# Fitting an antibody to a D-alanyl carrier protein

How does one binding surface accommodate exposed hydrophobic side chains, backbone groups that need hydrogen bonds, and charges of both signs? That is the problem posed by this site on the D-alanyl carrier protein from Bacillota.

Here is the target: MIREKILETLTEICGTDEIQKNSDIQLFSTGLLDSFGIIQLFVAIQEELNIEIAPTEVTREEWATPNMIITYLEKRSGQ

Here is our starting antibody Fv: VH: EVQLQQSGAELVRAGSSVKMSCKASGYDFTSYRTNWVKQRPGQGLEWIGYIVPALGLTKYNEKFKGKTTLTVDKSSSTAYMQLRSLTSEDSAVYFCARNMSDDDNEFKDYWGQGTTLTVSS VL: DIQMTQTTSSLSASLGDRVTISCRASQDVKFFLNWYQQKPDGTVSLLIYYADKLESGVPSRFSGSGSGTDYSLTISNLEQEDIATYFCQQYYYNSYTFGGGTKLEIK

This is the structural model for those sequences.
């Protein structure tokens, strides 16, 4: 499941269970996800979900929260 | 311009505590993690932990749990690191740093100038 | 913990030389590896991220390479300003450790 995998990945990258408790937590505007974490996230999406996506295809506003990332990826994958 | 201005050198006795500061300017302090790094004389760098000012979330290197407390004052854009139960092993230069981010149109990290701590027996 | 080893603690070279600094991880860090430069005055800055990507403003004579457990920083056409200590650093999932550093001197 895309949702479960993205939440797990973000928890590991950010080192906090707060991602699991609040899927609407602001990732970029708070600095919870930095540039190193963004690289890790895109690598995980490509390798573990087999979804091809370029960083230039999305904005911080489109991917502001875990729920927004999940919704975007589910729509893209047809799930 | 982005700056991280750290507090001045400290000379403290073993067994006491110290609290040092890192004042941010030139950027929105609450939009970035603040990291802390230790460097003992003639040795490498050790990551201590970070704090997410907007959320109050902290992550510590296990080696520094119990030794270190990271806090912030958002109104003054200042990060603090407290070290307790000081020993000679705590004598080091301590840096604060803002990690690289692409939301400021430059991929550049920023480091403070360091705070030298000397622990006397 | 993932240990990072830089076996060479210091290295001397001449202006214009090509030098390579090695870094070995105790386990696969999957390219999540940075290189930092610390100038003699203590100033620290990022040079390379994600194993081979240059930070903005870093001269192209710096390059990174490697995979798995073995990574390298290469400096071509060595210049006086390259006198510094170089640290690798891994950031594989909420773990951050630095190598011991390699001090570069110009003879």

HC and LC mark the binder's heavy and light chains, each numbered sequentially, and CDRs are its binding loops. Every structure and binding outcome here is computed rather than measured.

1. The HC F107I variant should, by prediction, bind about as well as the start. This CDR-H3 phenylalanine has no steady target contact, and isoleucine only grazes target S35. Contacts lost elsewhere, including HC N99's hydrogen bond to target D34, seem to cost little. We keep the starting design.

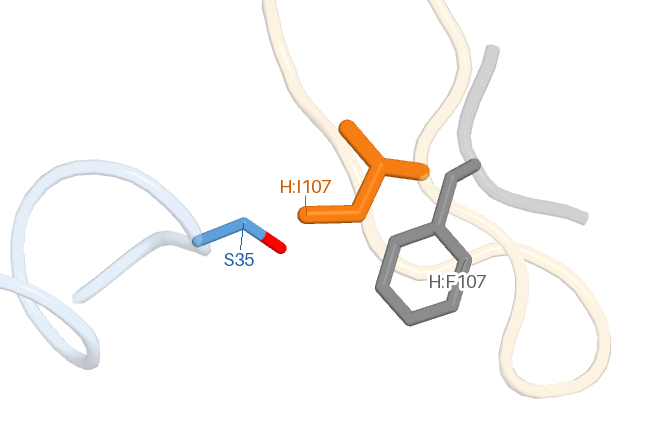
HC F107I beside target S35, with the old side chain gray, the new one orange and the target blue. Each close-up shows one of several predicted models, with close polar atoms joined by dashes; some don't hold up in repeat predictions, and the text doesn't count them.

2. With HC S101R and LC N94P, predicted affinity falls sharply. The original serine brushes target S35, and the asparagine hydrogen-bonds to the backbone of target E12. The variant cannot be placed reliably on the target, so contacts cannot explain the loss.

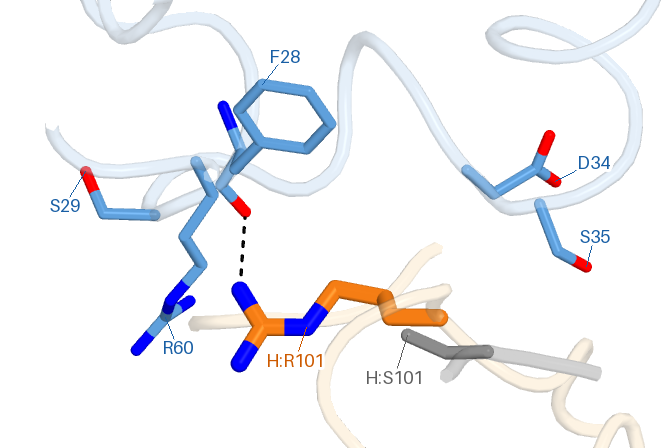
HC S101R, shown with target F28, D34, S35 and R60.

3. For HC S31H with HC D102Y, we'd expect weaker binding than the start's. Histidine gives up serine's hydrogen bond to the backbone of target S29. Tyrosine adds packing against target F28, I38 and R60, but removes a negative charge near that arginine. Either loss might outweigh the added packing.

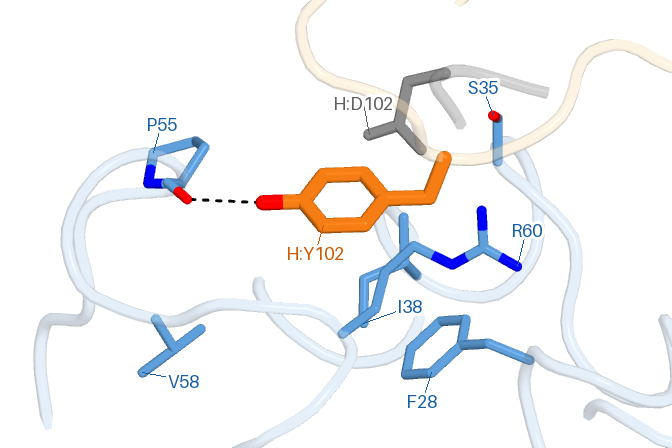
HC D102Y among target F28, S35, I38, P55 and R60.

4. With HC R33E and LC Y93A in place, the modelled antibody plausibly binds worse. The CDR-H1 arginine forms a salt bridge with target D34, whereas glutamate puts like charges together. Alanine loses tyrosine's packing on target E12 and I13, and the pose changes. Repulsion is a likely contributor, though it isn't isolated.

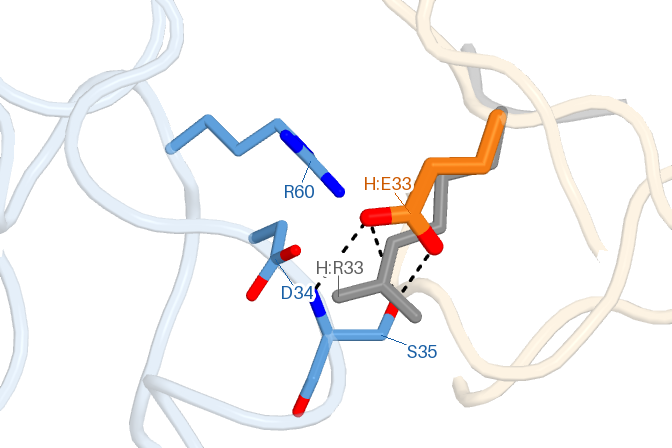
HC R33E near target D34, S35 and R60, with the old binder overlaid on the new pose.

5. Relative to the start, HC D103W probably binds about the same in the prediction. Aspartate's salt bridge to target R60 gives way to tryptophan packing against target F28, I38, V58, T59 and R60. Burial may repay the lost charge pair, but we retain aspartate.

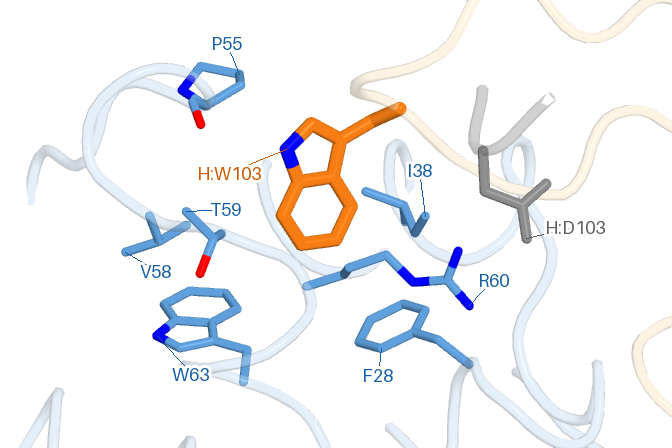
HC D103W with target F28, I38, V58, T59 and R60, the old binder superimposed on the new pose.

6. Due to HC L55R, the predicted interaction is badly undermined. This CDR-H2 leucine rests against target I25, T30 and L32. Arginine only skims target C14 and L32, in a different pose, suggesting that this largely nonpolar patch suits a long, charged side chain poorly.

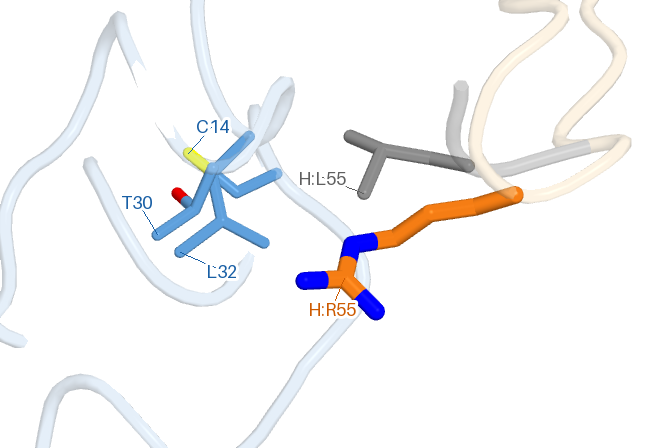
HC L55R near target C14, T30 and L32, with the old binder overlaid on the new pose.

7. The variant with HC N99S and HC D103E should roughly match the start in computed binding. Serine preserves the hydrogen bond to target D34, though not the packing on target F36, and glutamate preserves the salt bridge to target R60. Neither is carried forward.

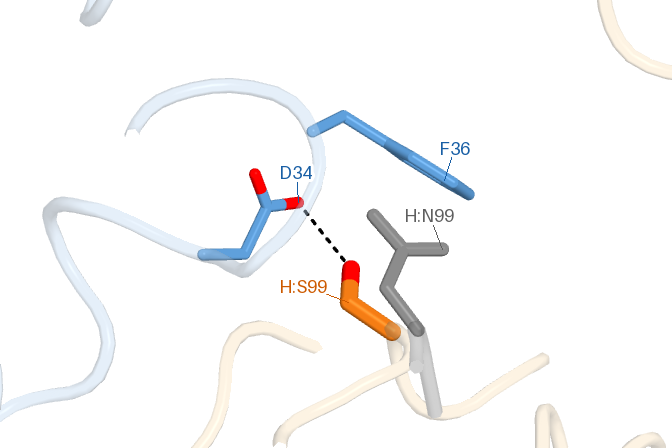
HC N99S beside target D34 and F36.

8. With LC Y49F and LC Y93K, predicted affinity is about level. The framework ring at LC 49 still meets target I39 without its hydroxyl. Lysine trades packing on target E12 and I13 for a salt bridge to E12. The start remains the best design so far.

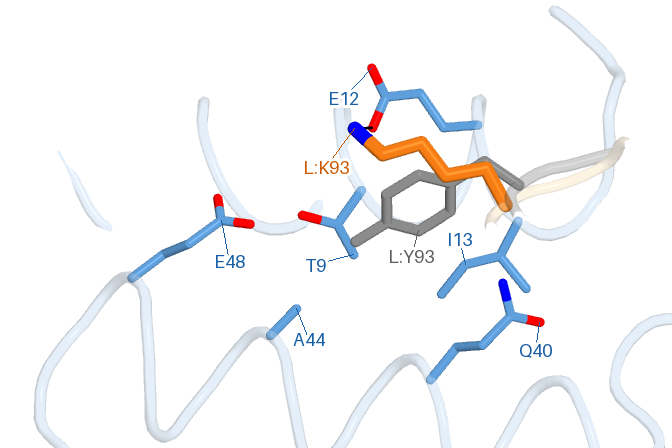
LC Y93K with target E12, I13 and Q40.

9. For HC L57I with LC F32W, we'd expect far weaker binding. HC 57 shifts from target E18 to T16 and L32. The CDR-L1 phenylalanine spans target I39, Q40 and V43, while tryptophan keeps only I39, and some packing on target F36 disappears elsewhere. The larger ring may fit this helix badly, though either replacement could be responsible.

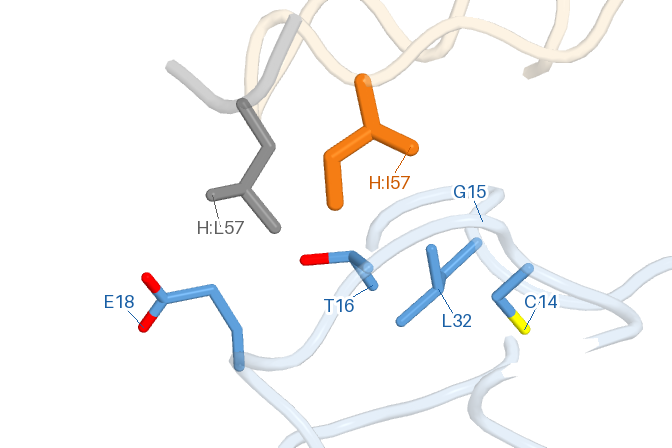
HC L57I among target T16, E18 and L32.

10. With HC M100P in place, the modelled antibody plausibly binds better. Like methionine, proline lies against target F36 and keeps a backbone hydrogen bond to target S35. Nearby, HC F107 gains packing on S35. Proline restricts the backbone, so it may hold CDR-H3 in a useful shape. This becomes the best design so far.

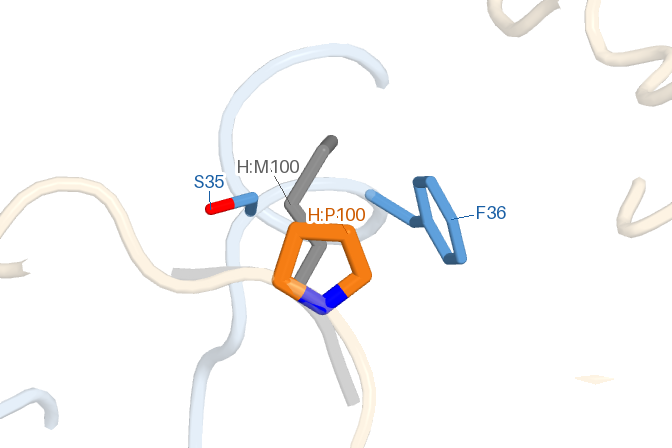
HC M100P beside target S35 and F36.

11. Relative to that design, LC F32Y with LC Y49S is predicted to bind far worse. Tyrosine keeps target V43 but loses I39 and Q40, while serine abandons the old ring's contacts with target F36 and I39. Uncovering this hydrophobic helix face is a likely cause.

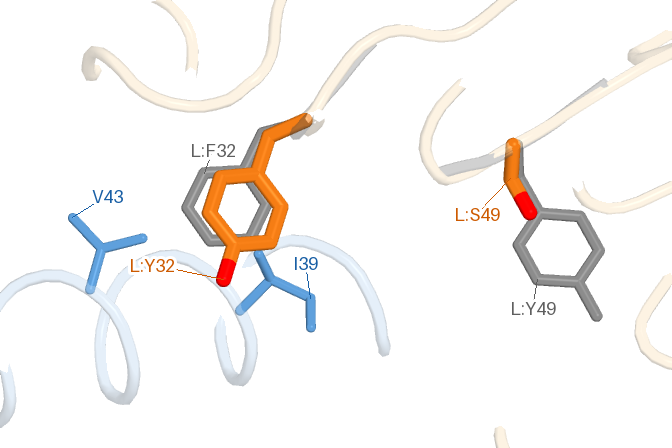
LC F32Y and LC Y49S with target I39 and V43, the old binder superimposed on the new pose.

12. Due to LC F31K and LC Y93G together, the predicted interaction is reinforced. LC 31 has no steady target contact before or after, and glycine sheds tyrosine's packing on target E12, I13 and Q40. HC R33 gains a hydrogen bond to the backbone of target G31, but the contacts don't readily explain the improvement. We carry both replacements forward.

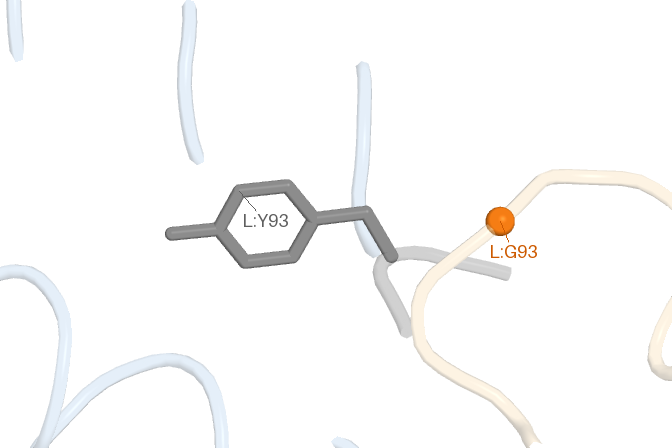
LC Y93G, with the old binder overlaid on the new pose and no target residue close enough to draw.

13. The variant with LC E55K and LC Y91F should, by prediction, bind more tightly than the best design so far. Phenylalanine keeps tyrosine's contacts with target F36 and Q40 and adds I39. LC 55 makes no steady contact either way, although lysine might complement the target's overall negative charge. Elsewhere, HC D102 gains a salt bridge to target R60 as HC R33 loses its bridge to target D34. Both replacements stay.

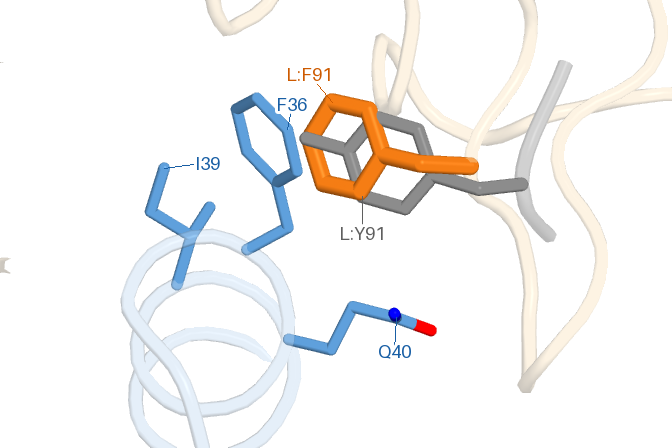
LC Y91F against target F36, I39 and Q40.

14. With HC N99S alone on this updated design, predicted affinity decreases. Serine again keeps the hydrogen bond to target D34 and loses target F36, while CDR-L3 loses contacts with target Q40 and G15. It was tolerated alongside HC D103E in trial 7, so its cost seems to depend on the surrounding sequence. We keep asparagine.

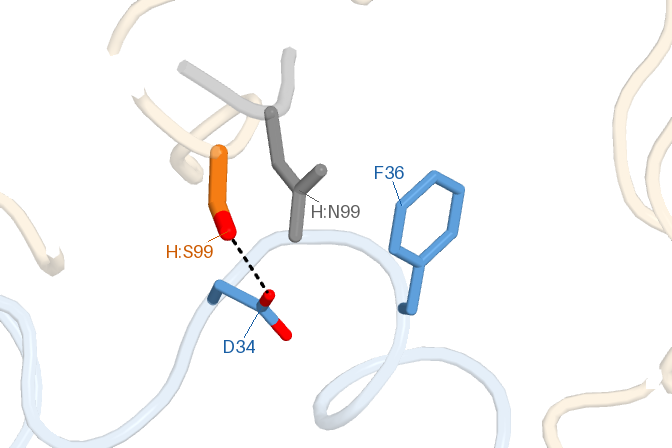
HC N99S with target D34 and F36.

15. For HC R33K with LC N94R, we'd expect weaker binding than the best design so far. HC R33 hydrogen-bonds to the backbone of target I13, G31 and L32; lysine keeps only the L32 bond, despite pairing with target D34. LC R94 loses asparagine's contacts with target E12 and G15. Backbone recognition may matter more here than charge, and we keep neither replacement.

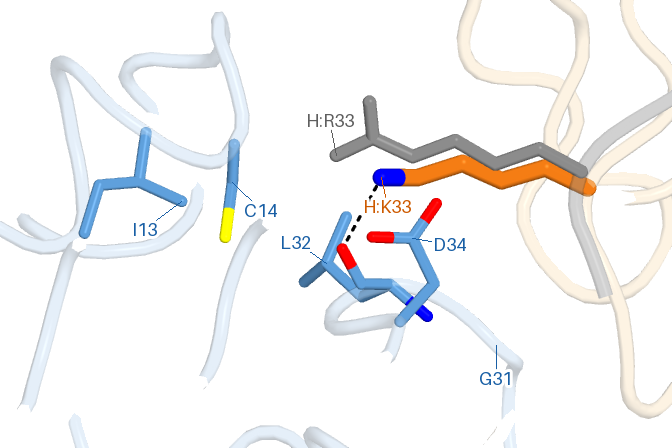
HC R33K among target I13, G31, L32 and D34.

The overall best design comes from trial 13 and carries HC M100P with LC F31K, E55K, Y91F and Y93G. It is predicted to bind far better than the start, with a confidently modelled interface.

Here is its sequence: VH: EVQLQQSGAELVRAGSSVKMSCKASGYDFTSYRTNWVKQRPGQGLEWIGYIVPALGLTKYNEKFKGKTTLTVDKSSSTAYMQLRSLTSEDSAVYFCARNPSDDDNEFKDYWGQGTTLTVSS VL: DIQMTQTTSSLSASLGDRVTISCRASQDVKKFLNWYQQKPDGTVSLLIYYADKLKSGVPSRFSGSGSGTDYSLTISNLEQEDIATYFCQQFYGNSYTFGGGTKLEIK

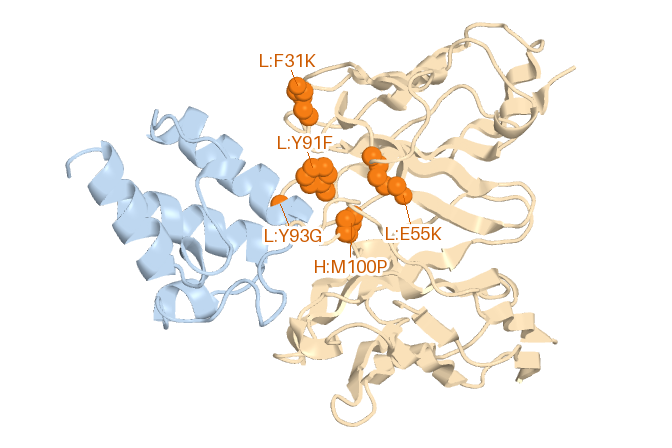
The whole final complex, with the target pale blue, the binder pale orange and side chains that differ from the start as orange spheres.

So what does this target want? The predictions favor aromatic cover for its F36, I39 and V43 helix face, supplied by LC F32, Y49, Y50 and F91, with HC N99 and P100 also meeting F36. They favor hydrophobic HC L55 against target L32, and hydrogen-bond donors at HC S31, HC R33 and LC N94 that reach the target's backbone. Acidic HC D102 and D103 pair with target R60, although tryptophan serves about equally at HC 103. Glycine at LC 93 and lysines at LC 31 and 55 are favored only as members of their tested pairs.

The clearest thing to avoid is arginine at HC 55. Paired trials also caution against an acid at HC 33, a bulkier aromatic at LC 32, and losing the ring at LC 49 or the asparagine at LC 94. In these predictions, extra contacts alone do not guarantee a better binder.